# Sequence changes in a minibinder for a coronavirus macro domain

The target was the macro domain of murine coronavirus replicase polyprotein 1ab.

Target sequence: PNVCFVKGDVIKVLRRVGAEVIVNPANGRMAHGAGVAGAIAKAAGKSFIKETADMVKNQGVCQVGECYESTGGNLCKTVLNIVGPDARGHGKQCYSFLERAYQHINKCDDVVTTLISAGIFSVPTDVSLTYLIGVVTKNVILVSNNKDDFDVIEKCQVTSI

Starting binder: MKRVKQEWHLINGETKAQAERYRARILADAKASAKKKGVDAKIKATVKKNKDGTFKVIATVEHDANILILPRLEIDDERDRVKLDLIVKR

Predicted starting complex, target first:
């Protein structure tokens, strides 16, 4: 995998690396209220918010592990709205949804992402990172504000590709 | 030992000169990190022009297939600098 690790704000990094595609770690209702999802919605603006809200209106709750591609409004060309598992309500069994969640990133090159489900959804950082490194085959820019995330990288058990 | 090549798309510069400064620092940092960590890696870095007129820094790394090498990039906009080190898993 071609993963580049960058410490910083995901919106600022997206602009500095000149990427056109970002992963939104979405919930099934496309309610982009907080965290990375909130920052993306604020930067992308009304058209993005309406587009993703219309997805839920038209098809119902979006499924864990699946990707719902949208435009990125004022932010970038494309947003990969990926619904990560929520470990708060499902325990460790839900971690395996990260395999399919991260596989969607392979649709695109030069994707900017954070660790899916590692925030509010409470999947451990090392678990999410392990799935990312194990699954992604394209060029990915992984962003985190958290120093502890980068300490975890050194400890993570991954196979060379 | 079998060797693999990887290509890393790292950072844009607004001008060719800015991108060349980033390229030179990235290359120097990557080579220093490889030496410090005892890794036999052939590292090159180039600047390619994007369609929008900005310039992308791209690195290529050739190394033994039995290790994993990943870049860790630090961007310091205040000083208009970048730094890079390598994460090596054996």
């Amino acid at each position: 995998p071609n993963v580049c690790f960058v410490k910083g704000d995901v919106i600022k990094v997206l602009r500095r690396v000149g990427a056109e595609v970002i992963v939104n770690p979405a919930n099934g209702r496309m309610a982009h209220g907080a965290g990375v999802a909130g920052a993306i919605a604020k930067a992308a603006g009304k058209s993005f918010i309406k587009e993703t809200a219309d997805m839920v209106k038209n098809q119902g709750v979006c499924q864990v592990g699946e990707c719902y591609e949208s435009t990125g409004g004022n932010l970038c060309k494309t947003v990969l709205n990926i619904v990560g598992p929520d470990a708060r309500g499902h325990g460790k069994q839900c971690y395996s949804f990260l395999e399919r969640a991260y596989q969607h990133i392979n649709k695109c090159d030069d994707v900017v992402t954070t660790l899916i489900s590692a925030g509010i959804f409470s999947v451990p950082t090392d678990v999410s990172l392990t799935y990312l490194i194990g699954v992604v085959t394209k060029n990915v820019i992984l962003v985190s504000n958290n120093k502890d995330d980068f300490d975890v990288i050194e400890k993570c058990q991954v196979t060379s590709i | 030992m079998k060797r693999v090549k990887q290509e890393w798309h790292l950072i844009n510069g607004e001008t060719k000169a800015q991108a060349e400064r980033y390229r030179a620092r990235i290359l120097a940092d990557a080579k220093a990190s490889a030496k410090k960590k005892g890794v036999d890696a052939k590292i090159k870095a180039t600047v390619k022009k994007n369609k929008d007129g900005t310039f992308k820094v791209i690195a290529t790394v050739e190394h033994d297939a039995n290790i994993l090498i990943l870049p860790r990039l630090e961007i310091d906009d205040e000083r208009d600098r970048v730094k890079l080190d390598l994460i090596v898993k054996r």

Nothing was measured in a laboratory; all structures and effects on binding were computed predictions.

## 1. K56N

The starting binder served as the first reference, the design to beat. In its third strand, K56N replaced a lysine that hydrogen-bonded to the backbone of target V17. With K56N in place, predicted binding fell sharply, and the replacement was dropped. N56 made no lasting target contact, probably because asparagine lacked lysine's reach.

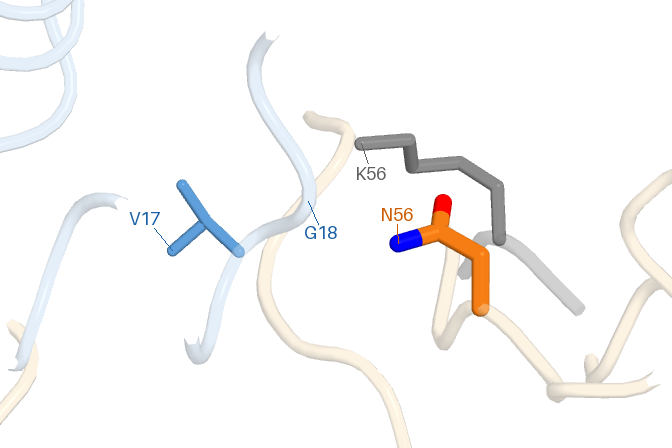
K56N near target V17 and G18, with the old side chain gray, the new one orange and target residues blue. Dashes in these pictures mark polar contacts in a single prediction; the text counts only contacts that most of the models share.

## 2. R25W

R25W replaced an arginine in the binder's first helix that had no stable target contact. Taken alone, this variant was predicted to bind about as tightly as the reference, which was kept. The tryptophan found no partner either, suggesting that this position lay outside the interface.

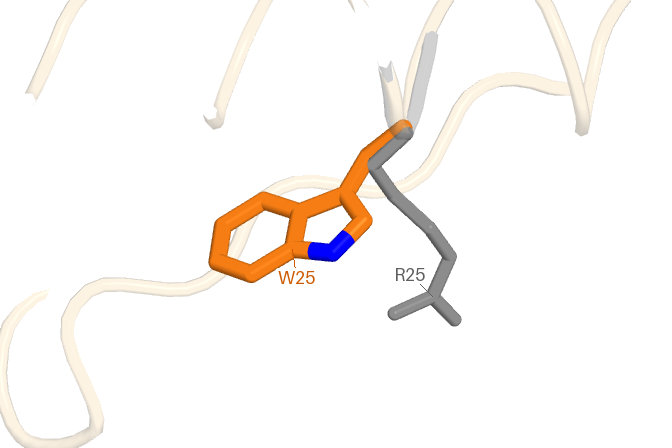
R25W on the binder, with no target residue close enough to be drawn.

## 3. L10I and L68Y

Binder L10, in the first strand, rested against target C4, while L68, in the fourth, touched target P1, V158 and S160. For the L10I/L68Y variant, predicted target affinity was far lower than for the reference, so both leucines stayed.

I10 only grazed target V17, and Y68 lay against target P1 and I133. Branching near the backbone at position 10, or a bulky ring at 68, may have spoiled the fit, but neither was tested alone.

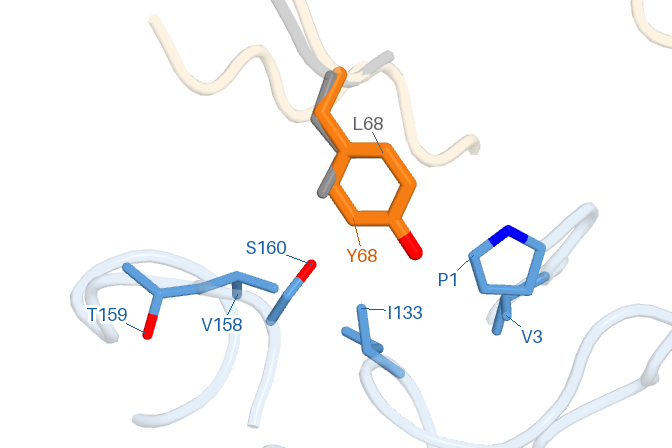
L68Y among target P1, I133, V158 and S160.

## 4. I11K

I11K put a positive charge in the binder's first strand, where isoleucine had leaned on target R16. With this replacement, modelled affinity decreased greatly relative to the reference, and I11 was retained. The variant could not be placed reliably on the target. Lysine plausibly traded nonpolar contact with the arginine's side chain for repulsion from its charge.

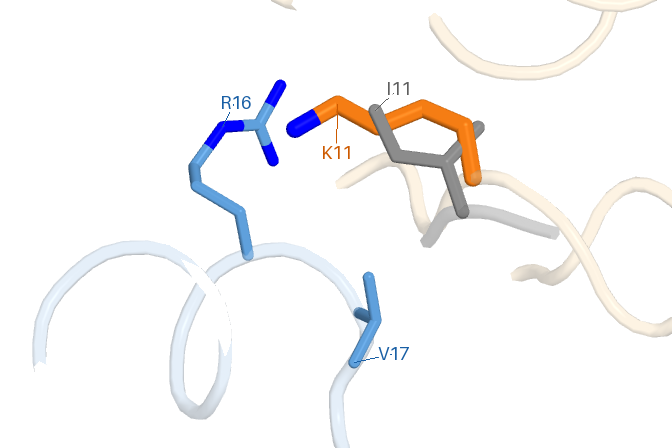
I11K laid onto the earlier design's pose, beside target R16 and V17.

## 5. L70W

L70W enlarged a residue in the binder's fourth strand that touched target F5. Against the target, this variant was predicted to perform better than the reference, and it became the new reference.

W70 hydrogen-bonded to the backbone of target P1 and spread across N2, V3, F5, I133 and V158. Its broad ring, which carries a hydrogen-bond donor, apparently suited this largely nonpolar patch in this version of the binder, even though binder L10 lost contact with target C4.

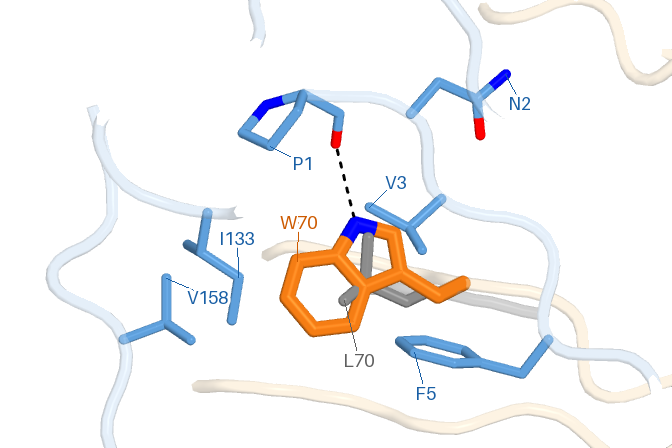
L70W with target P1, N2, V3, F5, I133 and V158.

## 6. L68Y and R72P

Both replacements fell in the binder's fourth strand. L68 now touched target V158, while R72 lay against target F5 and F150 and formed a salt bridge with E154. With L68Y and R72P in place, predicted binding fell steeply, and neither was kept.

No dependable bound arrangement emerged. Proline removed the positive charge and probably distorted the strand, although L68Y, also present in design 3, may have contributed.

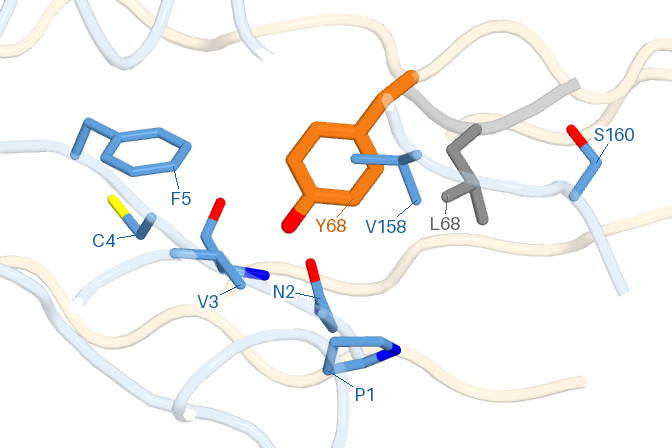
L68Y laid onto the earlier design's pose, near target P1, V158 and S160.

## 7. P71Y and K89L

Binder P71, in the fourth strand, touched target C4 and paired with the backbone of F5. Binder K89, in the fifth, hydrogen-bonded to the backbone of target I153, E154 and C156 and touched V158. Taken together, P71Y and K89L were predicted to make binding less tight, so the reference stood.

Y71 added a backbone bond to target V3, whereas L89 merely rested on target Q157. Leucine's side chain cannot donate hydrogen bonds, and that loss may have outweighed any gain at position 71.

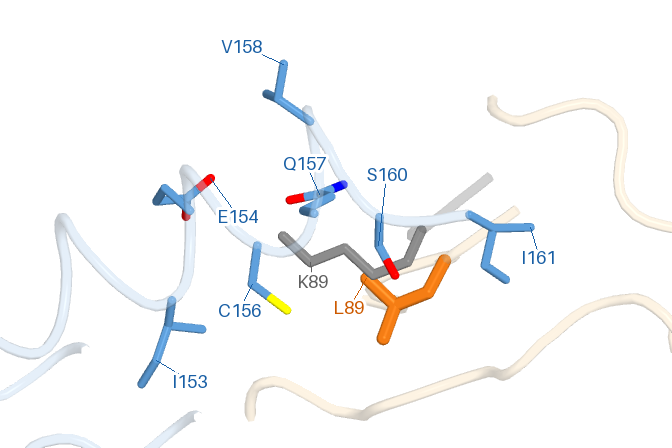
K89L beside target I153, E154, C156, Q157 and V158.

## 8. W70M

W70M replaced the binder tryptophan that bonded to target P1 and covered N2, V3, F5, I133 and V158. This variant's computed target affinity was lower than that of the reference, and W70 stayed. M70 reached only target F5 and I133. In these surroundings, the slimmer, more flexible methionine seemed unable to match the ring's coverage or replace its hydrogen bond.

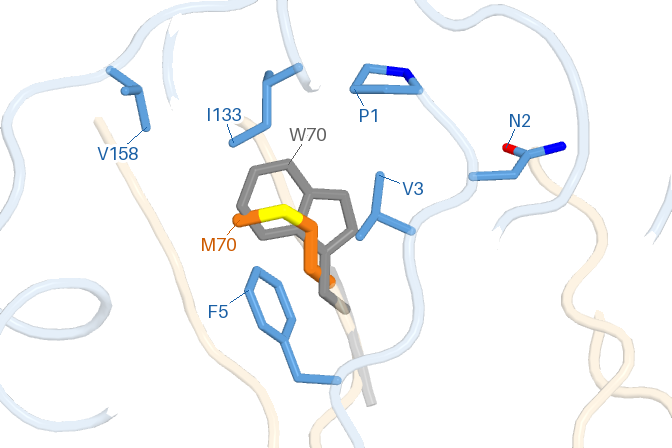
W70M with target P1, N2, V3, F5, I133 and V158.

## 9. Y22E and I87Y

Binder Y22, in the first helix, hydrogen-bonded to target R16, and I87, in the fifth strand, touched target F5 and E154. With Y22E and I87Y on the binder, predicted affinity decreased markedly relative to the reference, and both were discarded.

E22 formed a salt bridge with target R16, and Y87 met target F5, I153, E154 and Q157. These apparently favorable contacts did not explain the result, though losses elsewhere, including binder E7's backbone bond to target N139, hinted at a shifted fit.

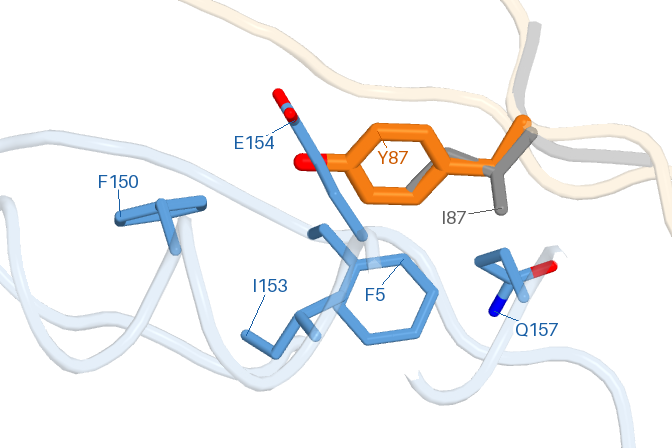
I87Y among target F5, F150, I153, E154 and Q157.

## 10. K56N and D85H

K56N again replaced the lysine bonded to target V17, while D85H replaced a fifth-strand aspartate near the similarly charged target E154. Against the target, the variant was predicted to perform on par with the reference, which was retained.

N56 only brushed target V17, but H85 hydrogen-bonded to target E154. Relief of charge repulsion may have offset the penalty seen in design 1, or K56 may have mattered less once W70 was present.

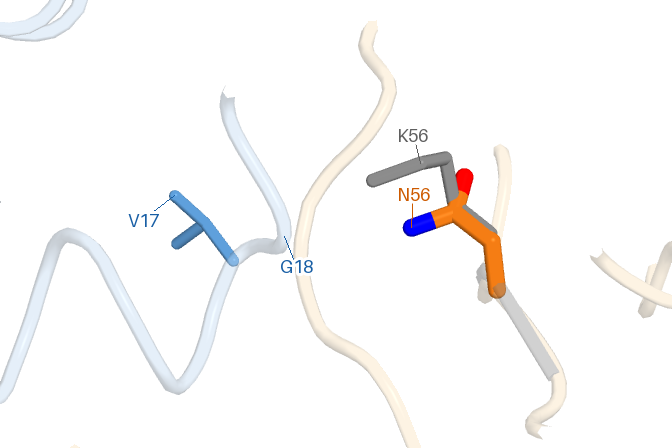
K56N beside target V17 and G18.

## 11. W8F and P71G

Binder W8, in the first strand, scarcely reached target N2, while P71 touched target C4 and paired with F5. With W8F and P71G in place, predicted binding rose, and this design became the reference.

F8 lightly contacted target N2 and V3, and G71 made backbone hydrogen bonds with both target V3 and F5. Unlike proline, glycine has a backbone NH available for strand pairing. Tyrosine had made the same bonds in design 7, so pairing alone did not guarantee a gain, and the smaller ring at position 8 may also have helped.

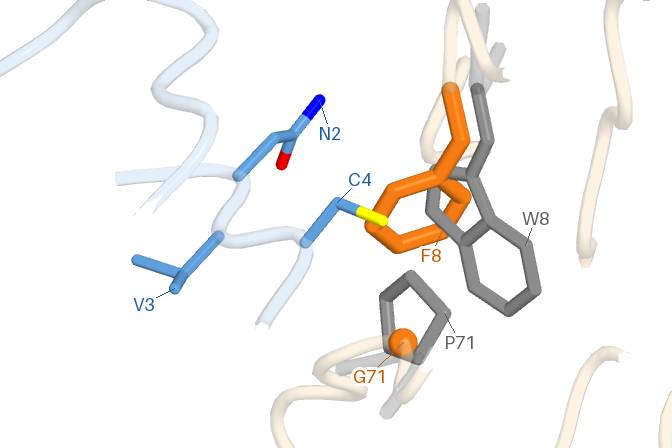
P71G and W8F near target N2, V3 and C4.

## 12. Q6N

Q6N shortened a glutamine in the binder's first strand that touched and hydrogen-bonded to target N2. Taken alone, the variant was expected to bind about as tightly as the reference, and it was not adopted. N6 kept the contact without the hydrogen bond, suggesting that this bond contributed little.

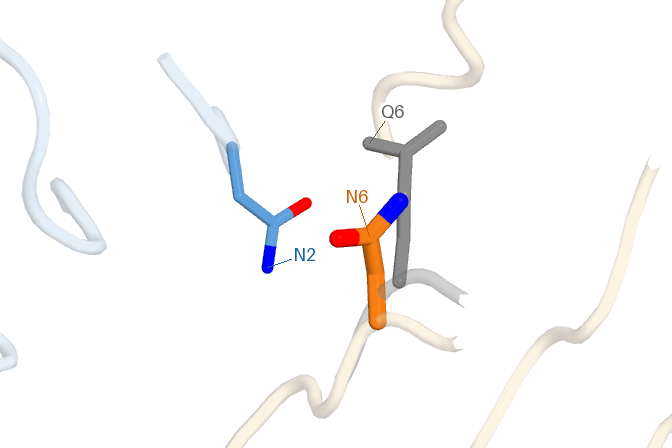
Q6N next to target N2.

## 13. H9K and R90G

Binder H9, in the first strand, lay against target D110 and hydrogen-bonded to it, while the terminal R90 made a backbone bond to target Q157. For the H9K/R90G variant, predicted target affinity was similar to that of the reference, which stayed unchanged.

K9 formed a salt bridge with target D110, and G90 just skimmed target Q157 and V158. The aspartate seemed to accept either histidine or lysine, though opposing effects of the two replacements remained possible.

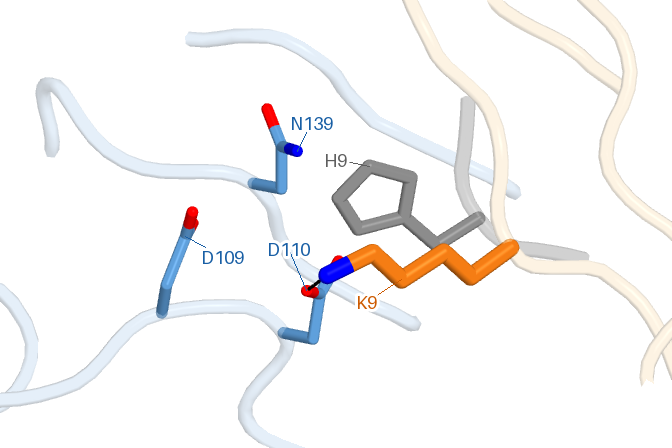
H9K near target D109, D110 and N139.

## 14. Q6N and W70L

Q6N again shortened the glutamine bonded to target N2, and W70L restored leucine where tryptophan now touched target V3, I133, C156 and V158. With both on the binder, modelled affinity increased relative to the reference, and the pair was carried forward.

N6 hydrogen-bonded to the backbone of target P1, L70 nestled against target I133 and C156, and binder F8 settled onto target V3. Because Q6N alone had been neutral, the gain appeared to require W70L, perhaps in cooperation with N6. Tryptophan had already lost its bond to target P1 after design 11, so its bulk may no longer have been useful.

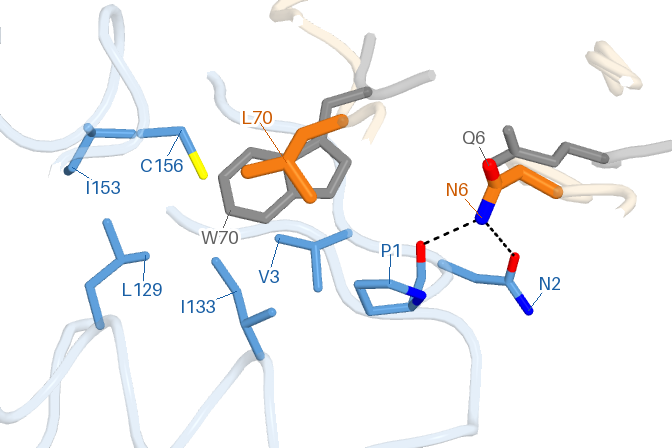
W70L and Q6N with target P1, N2, V3, I133 and C156.

## 15. Y22E and K89F

Binder Y22 still hydrogen-bonded to target R16, while K89 now simply touched target C156. Against the target, the Y22E/K89F variant was predicted to perform worse than the reference, and it was set aside.

F89 preserved the contact with target C156, but E22 hardly reached target R16, and binder I11 lost its contact with that arginine. Both designs containing Y22E had fared poorly, suggesting a preference for tyrosine, although neither isolated it.

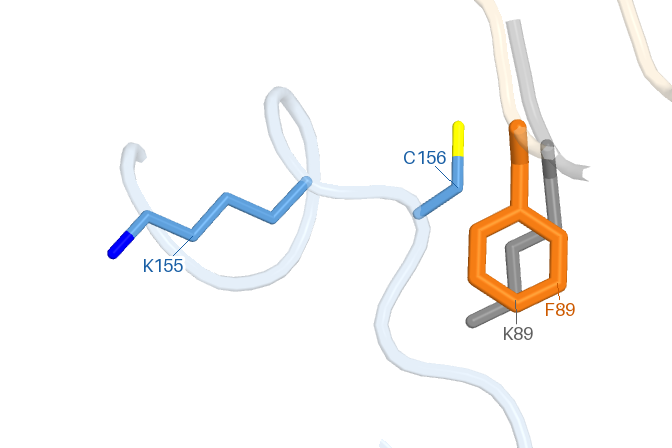
K89F beside target K155 and C156.

## 16. L10K and I11Q

L10K and I11Q made two neighbors in the binder's first strand polar. L10 had touched target C4, and I11 target R16 and V17. With both replacements in place, predicted binding fell heavily, and the reference was kept.

The modelling gave no trustworthy complex from which to read contacts. As in design 4, losing nonpolar surface on this strand was a likely cause.

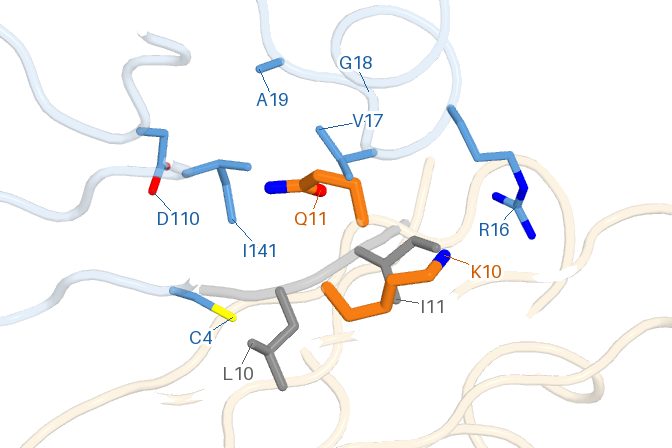
I11Q and L10K laid onto the earlier design's pose, near target C4, R16 and V17.

## The final design

The best binder was design 14, which differed from the start by Q6N, W8F and P71G, position 70 having returned to leucine. It was predicted to bind far better than the starting binder, with a confidently modelled interface.

Final sequence: MKRVKNEFHLINGETKAQAERYRARILADAKASAKKKGVDAKIKATVKKNKDGTFKVIATVEHDANILILGRLEIDDERDRVKLDLIVKR

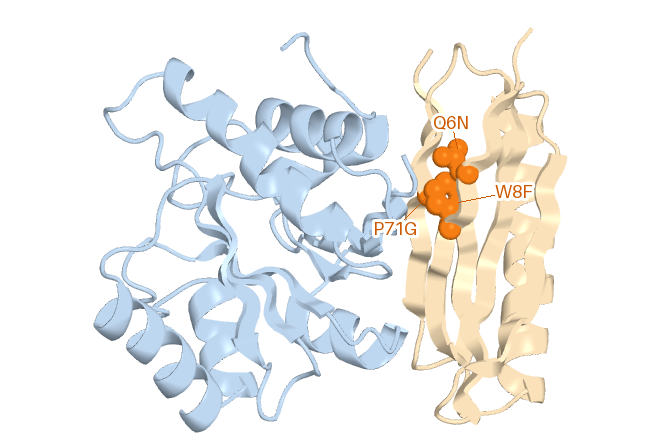
The whole final complex, with the target pale blue, the binder pale orange and side chains that differ from the start as orange spheres.

## What the predictions favored

The predictions favored a binder strand that paired with the backbone of target V3 and F5, here through G71 and L73. Beside it, binder L68 and L70 covered target I133 and C156. The preferred size at position 70 depended on the surrounding sequence, with tryptophan ahead early and leucine later.

On the binder's first strand, the favored arrangement had a small amide at 6 for target P1, phenylalanine at 8 for target N2 and V3, and a hydrogen-bond donor at 9 for target D110. Nonpolar L10 and I11 met target C4, R16 and V17. Target R16 was also held by binder Y22, D77 and the backbone of N12, while binder R72 supplied a positive charge for target E154.

The predictions argued against polar side chains at binder positions 10 and 11, most clearly lysine at 11, and against shortening K56 on its own. Paired replacements gave less certain warnings about L10I, Y22E, L68Y, P71Y, R72P, I87Y and nonpolar residues at 89.